# Editing a minibinder against a tail component protein

The target was a tail component protein, and the sequence used may represent just one of its domains. Its binding site spanned helices, strands and loops, mixing hydrophobic and aromatic side chains with several acidic ones.

Target sequence: MALQYCVSENELVSFQYGEINSRDFGIVITDINELASPERRFERIEIPGRNGSLILDEGCYSNFNLEIECYIDVDGKDINILASEIKMWLQTDFSYKNLIISTDPNYYREAVCINKLDLEEIIKDLGYFKITFECKPLKKELVNNLITINESDSKLINTGMASYPLIKVFGNGDITLEINNEVIELTEVQGHIYIDCELMNAYKIDIHTNDVVNENSRMFGEFPTFKHGENIITYSGDVEKIEIEPRWVVL

Starting minibinder, 69 residues: GEDEIAEAFERFLERLMRIFRRFFERLAENGGDDPEEAERLLKLFEKQVAFEFKRFRRQLRRILREARQ

The two are predicted to dock like this:
């Protein structure tokens, strides 16, 4: 990791991209502009004999651009070296990495830097430059707080978009789990079973080896999601408790 | 207190000096022969200085608020 080249003030906006924070390069952010908000995709359908149209919600949003205006301010460091290091940090590969803005520190977006950074222009412009990130539309929580359910007919409120939780059922034998009227049958559970709704995989962790043991043959039904609003969780069978990482996401 | 204000002011001056140095270096390399480039550099310089004054003012207000607690 890079050494801190400039001491940044706590009240200044910063961002983290991948594993590196903008403060590590003496970047001073002057403005952050969202050039396009995430757009909800939908279709309009005309119905013969009816005024107006129906809107079909496609349930997805498009990527958008985030523009960061900044300049480099370093104490005792060569601006040519710093600008080159910044270019390497932001543009070495074109994969999405986690972007965290300091004004919204509990969330990250997957982002990629899409504009060219010209070292010579940065130097000519007194260290000013712009960074344009193409961002996926949903923000993900950095920390998934574990939710423990000890009673059937529990309610979870999702204030965000549809999410794909990780569910750990502690129990034995045949277990029925129902989330929002989606029924999951679990057969011959032995102590616990994980249901990863994002990866669509059921598994167990061997307590002696810490190996992942495939348990898909014990699960019947569809992998559930947590919809916006109320999510009702009911279960039956020999269940001690259920632990959930909800994986909340927001726009 | 007074020590915190003095430190904040000293750091503000150091940042201004770096901004001034970079501006004059760029001006010496190109701006003397090109009036349009000189004006462009001046506008960028003025923008940096204005931002650093706002930064210092915010920091000073925070220090004074905390001293009253």
């Amino acid at each position: 990791m890079a050494l801190q080249y400039c001491v940044s003030e706590n009240e200044l906006v910063s961002f983290q991209y991948g594993e590196i924070n903008s403060r590590d390069f003496g970047i001073v952010i002057t403005d952050i502009n969202e050039l396009a908000s995430p757009e909800r995709r939908f279709e309009r359908i005309e119905i013969p004999g009816r005024n107006g149209s129906l809107i079909l919600d496609e349930g997805c949003y498009s990527n958008f651009n985030l523009e960061i205006e900044c300049y480099i301010d370093v104490d005792g460091k060569d601006i040519n070296i710093l600008a080159s290091e910044i270019k390497m940090w932001l543009q070495t590969d074109f994969s999405y990495k986690n972007l965290i803005i300091s004004t919204d520190p509990n969330y990250y977006r997957e982002a990629v830097c899409i504009n060219k950074l010209d070292l010579e222009e940065i130097i000519k412009d007194l260290g000013y430059f712009k960074i344009t990130f193409e961002c996926k539309p949903l923000k993900k929580e950095l920390v998934n707080n574990l939710i423990t359910i000890n009673e059937s007919d529990s309610k979870l409120i999702n204030t965000g978009m549809a999410s794909y939780p990780l569910i750990k059922v502690f129990g034995n034998g045949d277990i029925t789990l129902e989330i929002n009227n989606e029924v999951i049958e679990l057969t011959e559970v032995q102590g616990h079973i994980y249901i990863d709704c994002e990866l669509m995989n059921a598994y167990k962790i061997d307590i002696h080896t810490n190996d992942v043991v495939n348990e898909n043959s014990r699960m019947f039904g569809e992998f559930p999601t947590f919809k916006h609003g109320e999510n009702i969780i009911t279960y039956s069978g020999d269940v001690e408790k259920i632990e959930i990482e909800p994986r909340w996401v927001v726009l | 207190g007074e020590d915190e204000i003095a430190e904040a002011f000293e750091r503000f001056l150091e940042r201004l000096m770096r901004i001034f140095r970079r501006f004059f270096e760029r001006l010496a390399e190109n701006g003397g022969d090109d009036p349009e480039e000189a004006e462009r550099l001046l506008k960028l310089f003025e923008k940096q200085v204005a931002f650093e004054f706002k930064r210092f003012r915010r920091q000073l207000r925070r220090i004074l608020r905390e001293a009253r607690q």

The binder presented two helices to this site. On helix 1, Arg15 and Arg18 formed salt bridges with the target's acidic residues. On helix 2, Leu41, Leu44, Lys47 and Gln48 lay along target Asp125, Leu126 and Tyr128, while Phe51 rested on target Leu12, Val28, Ile29, Thr30 and Tyr71.

Each step applied one or two edits to the best design so far. All structures and effects on binding described here came from computational prediction, and none was measured in a laboratory.

## Step 1: D34N

Binder Asp34, a loop residue with no steady target contact, became asparagine. Compared with the starting design, D34N produced equivalent predicted binding and was not kept. Asn34 also stayed clear of the target, which probably explains why its charge mattered little. Elsewhere, binder Arg40 gained a hydrogen bond to the backbone of target Lys124.

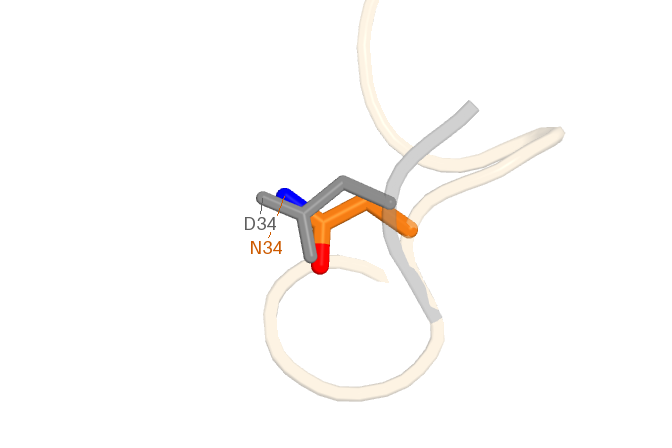
D34N, with the old side chain in gray and the new in orange; target residues, blue in close-ups, are too distant to appear here. Each close-up shows one of several predicted models, with close polar atoms joined by dashes; the description keeps to bonds found in a majority of the models.

## Step 2: R15Y/E52R

Binder Arg15 formed a salt bridge with target Glu9 and lay against Asp73. Binder Glu52 hydrogen-bonded to target Tyr71, close to the like charge of Asp73. The R15Y/E52R variant showed essentially unchanged predicted binding and was set aside.

Arg52 kept the bond to Tyr71, touched Val28 and paired with Asp73, but Tyr15 lost the Glu9 bridge and only grazed Asp73. A gain at one position may have offset a loss at the other.

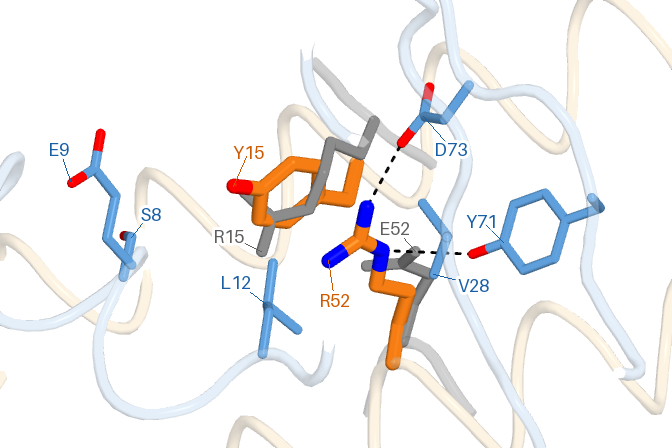
R15Y/E52R, with target residues including Glu9, Val28, Tyr71 and Asp73.

## Step 3: R55F

Binder Arg55, on helix 2, leaned against target Leu12 and was replaced by phenylalanine. Once the binder acquired R55F, the complex was predicted to be more stable, and the edit was carried forward.

Phe55 contacted both Leu12 and Glu11 of the target. An aromatic ring plausibly covered the leucine better than a flexible, charged chain did. Elsewhere, binder Arg22 lost its hydrogen bond to the backbone of target Ile72, and binder Glu52 no longer sat close to target Asp73.

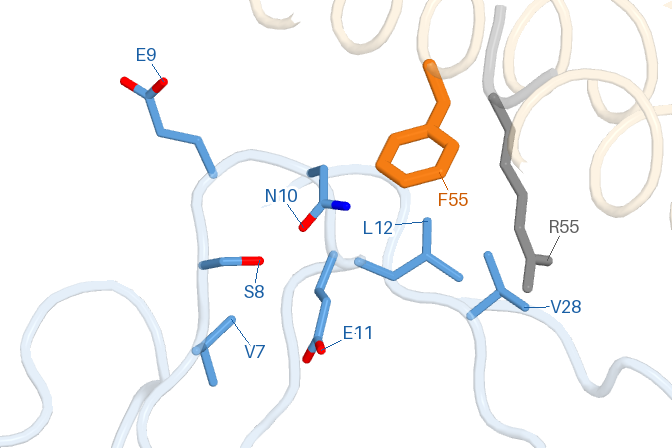
R55F, with target residues including Ser8, Glu11 and Leu12.

## Step 4: L41R

Binder Leu41, on helix 2, rested against target Leu126 and became arginine. Judged against the best design so far, L41R conferred diminished predicted binding and was discarded. The binder adopted a different pose, in which Arg41 only brushed Leu126. A long, positively charged side chain was probably a poor substitute in this contact between leucines.

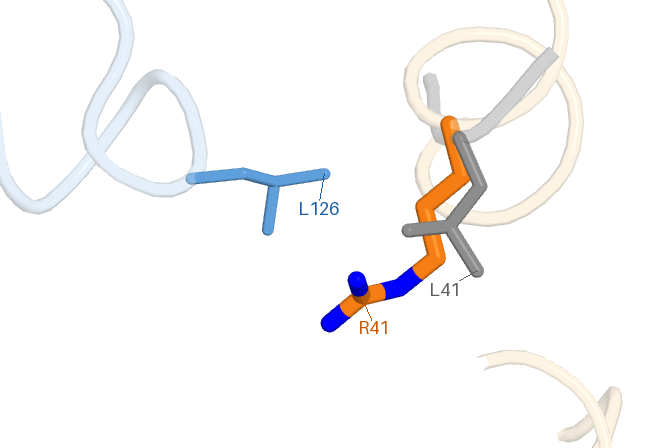
L41R beside target Leu126.

## Step 5: R58N

Binder Arg58, on helix 2, made only glancing contact with target Glu11. Compared with the best design so far, R58N produced about the same predicted binding and was not retained. The binder sat differently, with Asn58 hydrogen-bonded to target Glu34, but this new bond brought no evident net benefit.

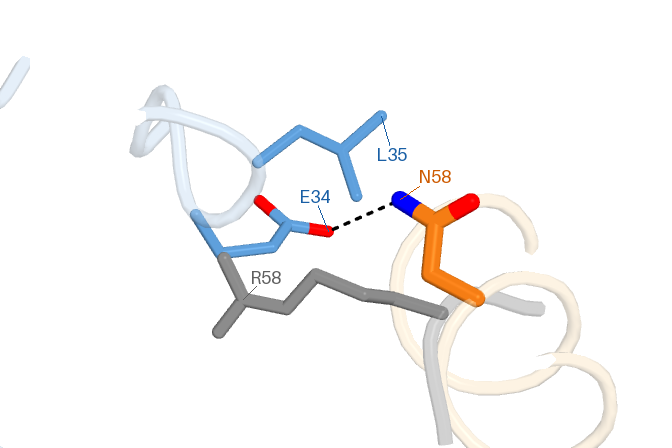
R58N with target Glu34 and Leu35.

## Step 6: I19E

Binder Ile19, on helix 1, lay against target Tyr71 and was changed to glutamate. The I19E variant showed greatly reduced predicted binding and was rejected. It could not be placed reliably on the target, so its contacts were unknown. A likely difficulty was the cost of partly burying a negative charge beside Tyr71 and near the target's acidic Asp73.

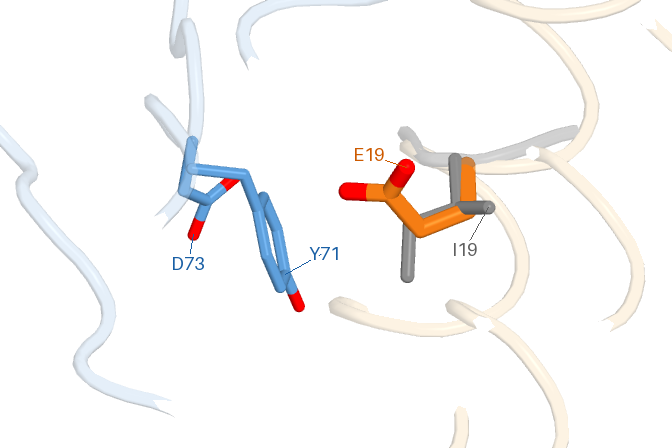
I19E with target Tyr71 and Asp73.

## Step 7: R18D

Binder Arg18, on helix 1, formed salt bridges with target Asp73 and Asp75. With R18D in the binder, the complex was expected to be far less stable, and the edit was dropped. No dependable binding arrangement emerged. Reversing the charge presumably turned attraction to the two aspartates into repulsion.

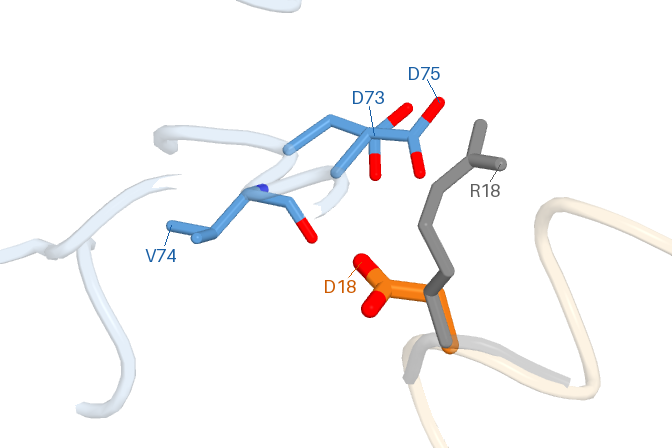
R18D with target Asp73, Val74 and Asp75.

## Step 8: E52D/Q59F

On binder helix 2, Glu52 hydrogen-bonded to target Tyr71, while Gln59 had no steady partner at this stage. Judged against the best design so far, E52D/Q59F conferred sharply diminished predicted binding and was discarded.

The binder's placement became uncertain. The shorter aspartate may have fallen short of Tyr71, or phenylalanine may have suited the polar surface near target Ser8 and Glu11 poorly. This step could not separate the two effects.

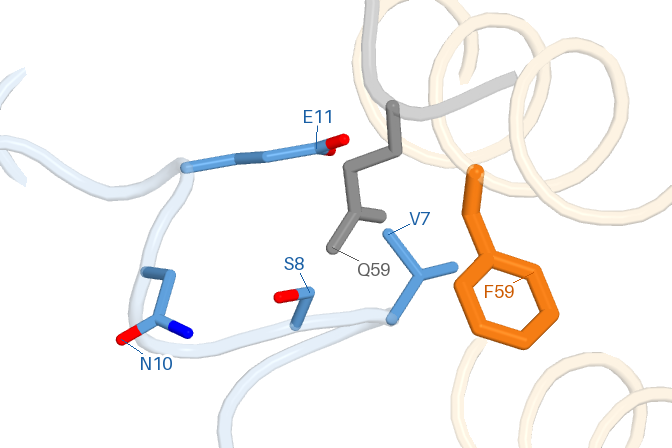
Q59F with target Val7, Ser8, Asn10 and Glu11.

## Step 9: L41E/E66D

Binder Leu41 touched target Leu126, whereas Glu66, near the end of helix 2, had no lasting contact. Compared with the best design so far, L41E/E66D produced equivalent predicted binding and was not adopted.

The pose changed, leaving Glu41 near the like charge of target Asp73 and Asp66 without a partner. These contacts did not explain why the pair was tolerated.

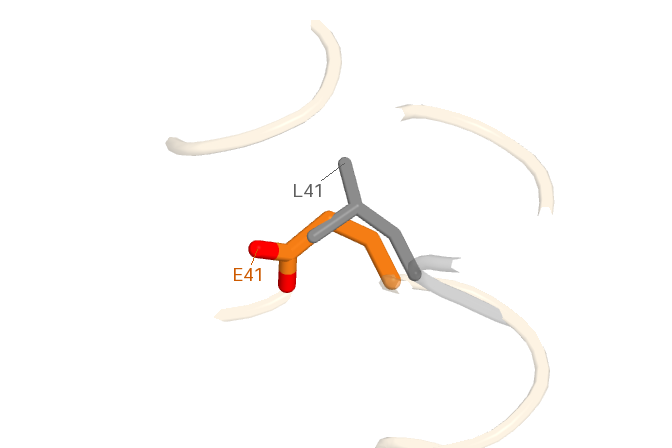
L41E, with no target residue near enough to be drawn.

## Step 10: L44W

Binder Leu44, on helix 2, fitted against target Asp125 and Tyr128 and became tryptophan. The L44W variant showed much weaker predicted binding and was rejected. No trustworthy pose was found. The large, rigid indole ring probably could not fit the space that leucine had occupied.

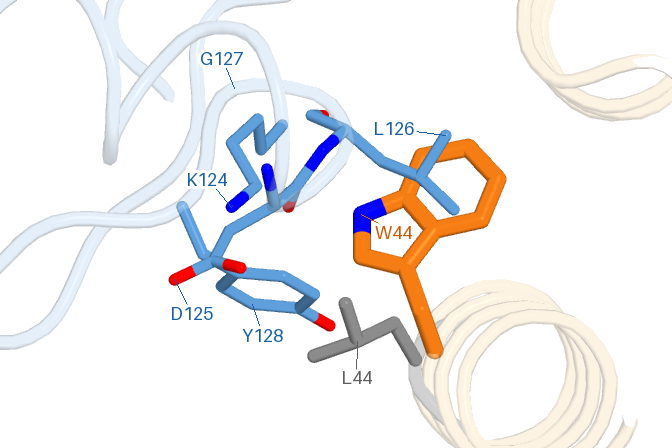
L44W with target residues Lys124 through Tyr128.

## Step 11: R18K

Binder Arg18, the partner of target Asp73 and Asp75, was this time changed to lysine. When the binder acquired R18K, the complex was predicted to be less stable, so arginine stayed.

In an altered pose, Lys18 formed a salt bridge with target Glu11 and touched Leu12. Positive charge alone was apparently insufficient. Arginine's broad guanidinium group may span neighboring carboxylates more readily than lysine's single amino group.

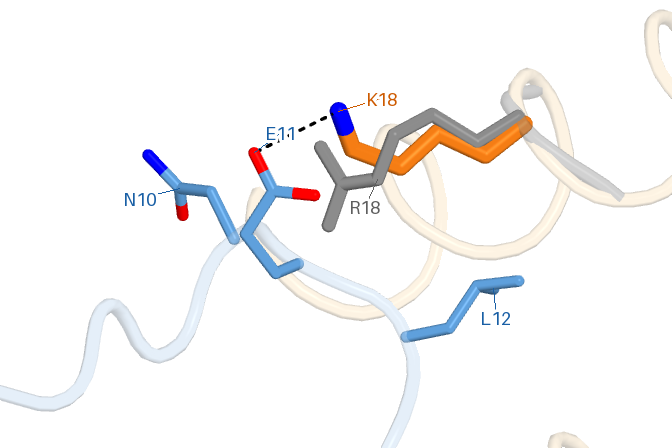
R18K with target Asn10, Glu11 and Leu12.

## Step 12: R40D/K47Y

On helix 2, binder Arg40 paired with target Asp125 and hydrogen-bonded to the backbone of Lys124, while binder Lys47 lay along target Tyr128. Judged against the best design so far, R40D/K47Y conferred greatly diminished predicted binding and was dropped.

The variant had no well-defined position on the target. Repulsion between binder Asp40 and target Asp125 was a plausible cause, although the bulkier Tyr47 could also have contributed.

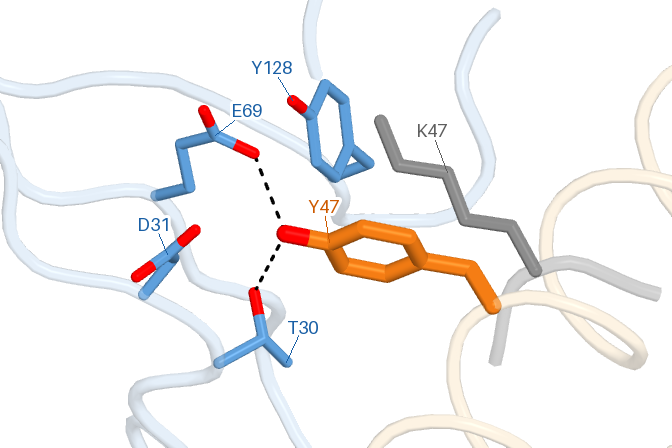
K47Y with target Thr30, Asp31, Glu69 and Tyr128.

## Step 13: R62H

Binder Arg62, on helix 2, had paired with target Glu11 at the start but had no steady contact in the best design so far. Compared with that design, R62H produced looser predicted binding and was not kept. The pose shifted and His62 also lacked a partner, so direct contacts did not account for the loss.

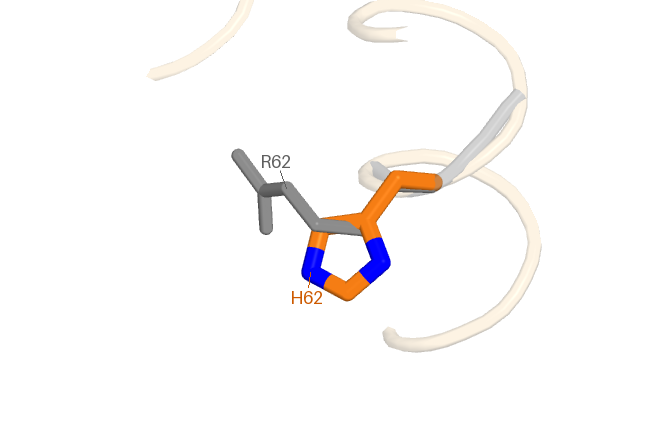
R62H, with no target residue within drawing distance.

## Step 14: Q59S/R65N

Binder Gln59 and Arg65, both late in helix 2, made no consistent contact with the target. The Q59S/R65N variant showed roughly unchanged predicted binding and was set aside. Although the pose differed, neither Ser59 nor Asn65 engaged the target, suggesting that smaller polar residues were tolerated here without adding anything.

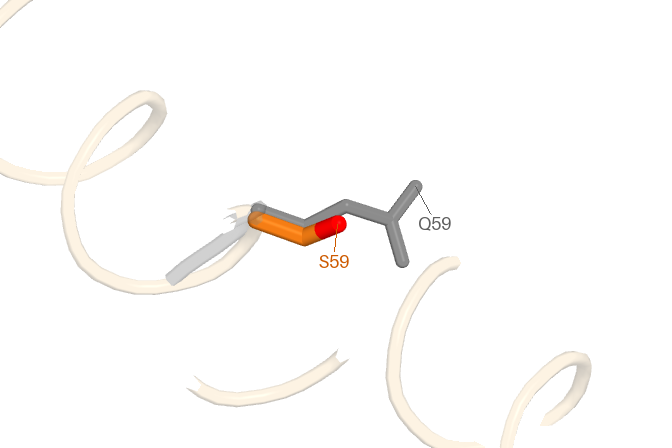
Q59S, with no target residue close enough to show.

## Step 15: L41M/E52D

Binder Leu41 contacted target Leu126, and binder Glu52 hydrogen-bonded to target Tyr71. With L41M/E52D, the complex was predicted to be about as stable as before, and the pair was not carried forward.

Met41 only grazed target Lys124 and Leu126, and Asp52 lost the Tyr71 bond. Binder Arg22 may have compensated through new hydrogen bonds to the backbones of target Ile72 and Leu126. Tolerance of E52D here suggested that the loss in step 8 involved Q59F, alone or in combination.

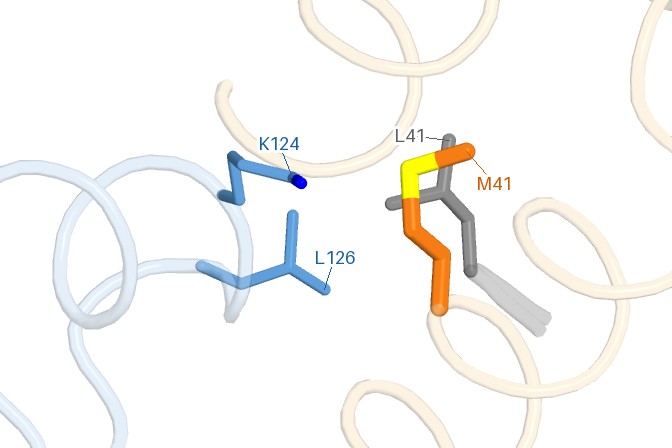
L41M with target Lys124 and Leu126.

## Step 16: R11F/I19A

On binder helix 1, Arg11 had no steady target contact, and Ile19 lay against target Tyr71. Judged against the best design so far, R11F/I19A conferred improved predicted binding, and both edits joined R55F.

Phe11 settled against target Tyr5, Ser8, Glu9 and Leu12, whereas Ala19 made no lasting contact. Binder Arg15 gained a hydrogen bond to target Tyr71, and binder Gln48 lost one to the backbone of target Leu126. The added aromatic packing was a plausible source of the gain, but neither edit was tested alone. The result also suggested that I19E had suffered more from its charge than from losing isoleucine.

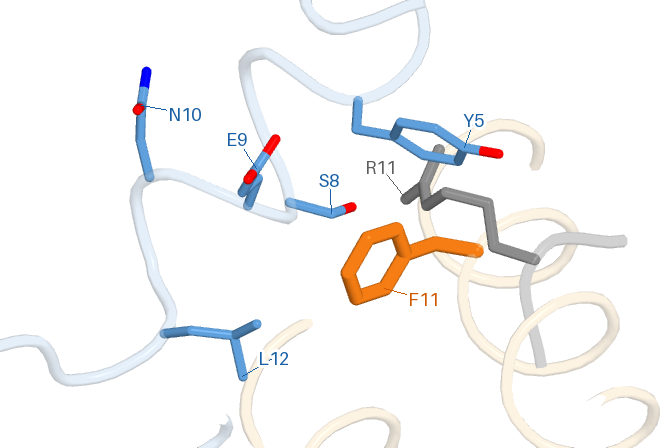
R11F with target Tyr5, Ser8, Glu9, Asn10 and Leu12.

## Step 17: L41W/E52M

Binder Leu41 still touched target Leu126, and binder Glu52 still bonded to target Tyr71. Compared with the best design so far, L41W/E52M produced far looser predicted binding and was rejected.

The complex could not be modelled with confidence. Tryptophan may have crowded Leu126, and methionine is a poor hydrogen-bond partner for tyrosine, but the loss could not be assigned to either edit.

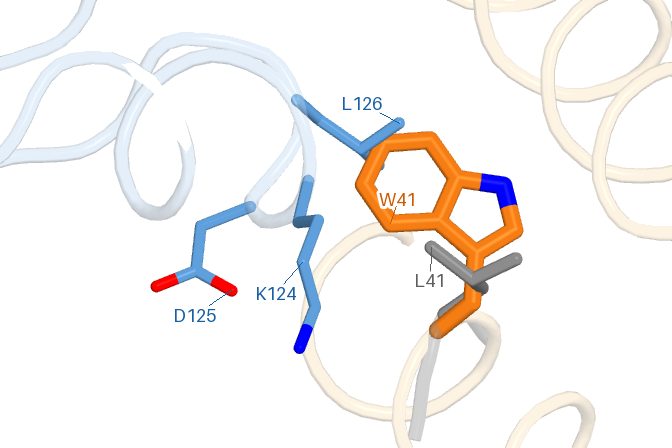
L41W with target Lys124, Asp125 and Leu126.

## Step 18: E52Q

Binder Glu52, hydrogen-bonded to target Tyr71, became glutamine. The E52Q variant showed improved predicted binding, and the edit was kept.

Gln52 preserved the Tyr71 bond. Keeping glutamate's reach without its charge probably suited a position near target Asp73. Elsewhere, binder Glu7 gained a hydrogen bond to target Ser8, and binder Gln48 recovered its bond to the backbone of target Leu126. Binder Arg15 exchanged contacts with target Val28 and Tyr71 for a salt bridge with Glu9.

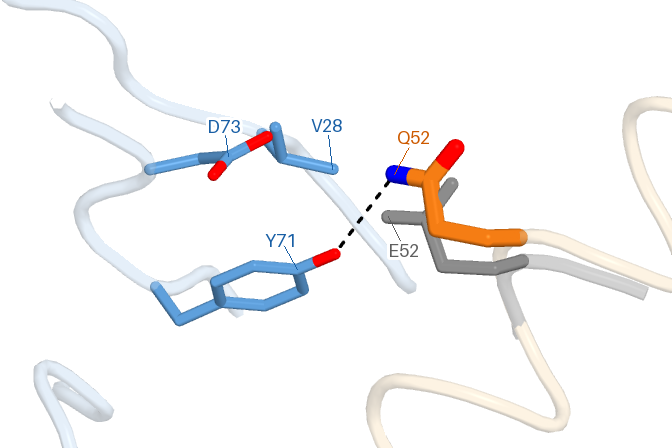
E52Q with target Val28, Tyr71 and Asp73.

## The resulting design: R11F/I19A/E52Q/R55F

The best design overall combined the edits from steps 3, 16 and 18. It was predicted to bind far better than the starting design, and its interface was modelled with confidence.

Final sequence: GEDEIAEAFEFFLERLMRAFRRFFERLAENGGDDPEEAERLLKLFEKQVAFQFKFFRRQLRRILREARQ

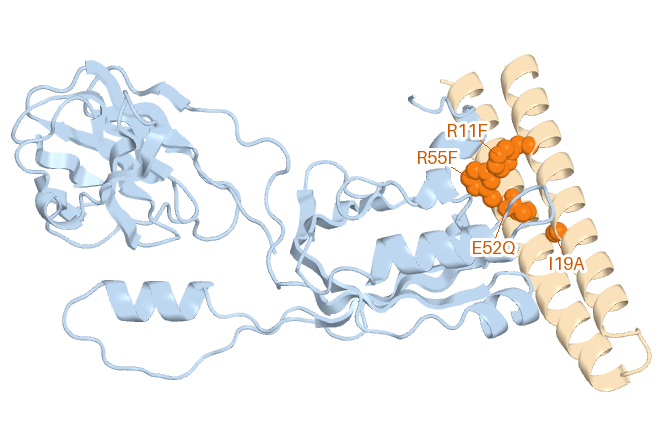
The whole final complex, with the target in pale blue, the binder in pale orange and side chains that differ from the start as orange spheres.

## What this target wants from a binder

The predictions favored aromatic packing around target Leu12, supplied by binder Phe11, Phe51 and Phe55, although only Phe55 was tested on its own. At binder position 52, they favored a neutral glutamine long enough to hydrogen-bond to target Tyr71. Binder Leu41, Leu44, Lys47 and Gln48 covered the region around target Leu126 and Tyr128. Moderately sized side chains appeared to suit positions 41 and 44: tryptophan was strongly disfavored at 44, and also at 41 when paired with E52M.

Around this core, the predictions favored arginines facing the target's acids. In the final model, binder Arg15 paired with target Glu9 and Asp73, Arg21 with Asp75, Arg22 with Asp73, Arg40 with Asp125, and Arg62 with Glu11. Binder Arg18 was preferred to both replacements tried, though it was not among the final contacts. Acidic side chains were best avoided at binder positions 18 and 19, and probably at 40, where they would face the target's own negative charges.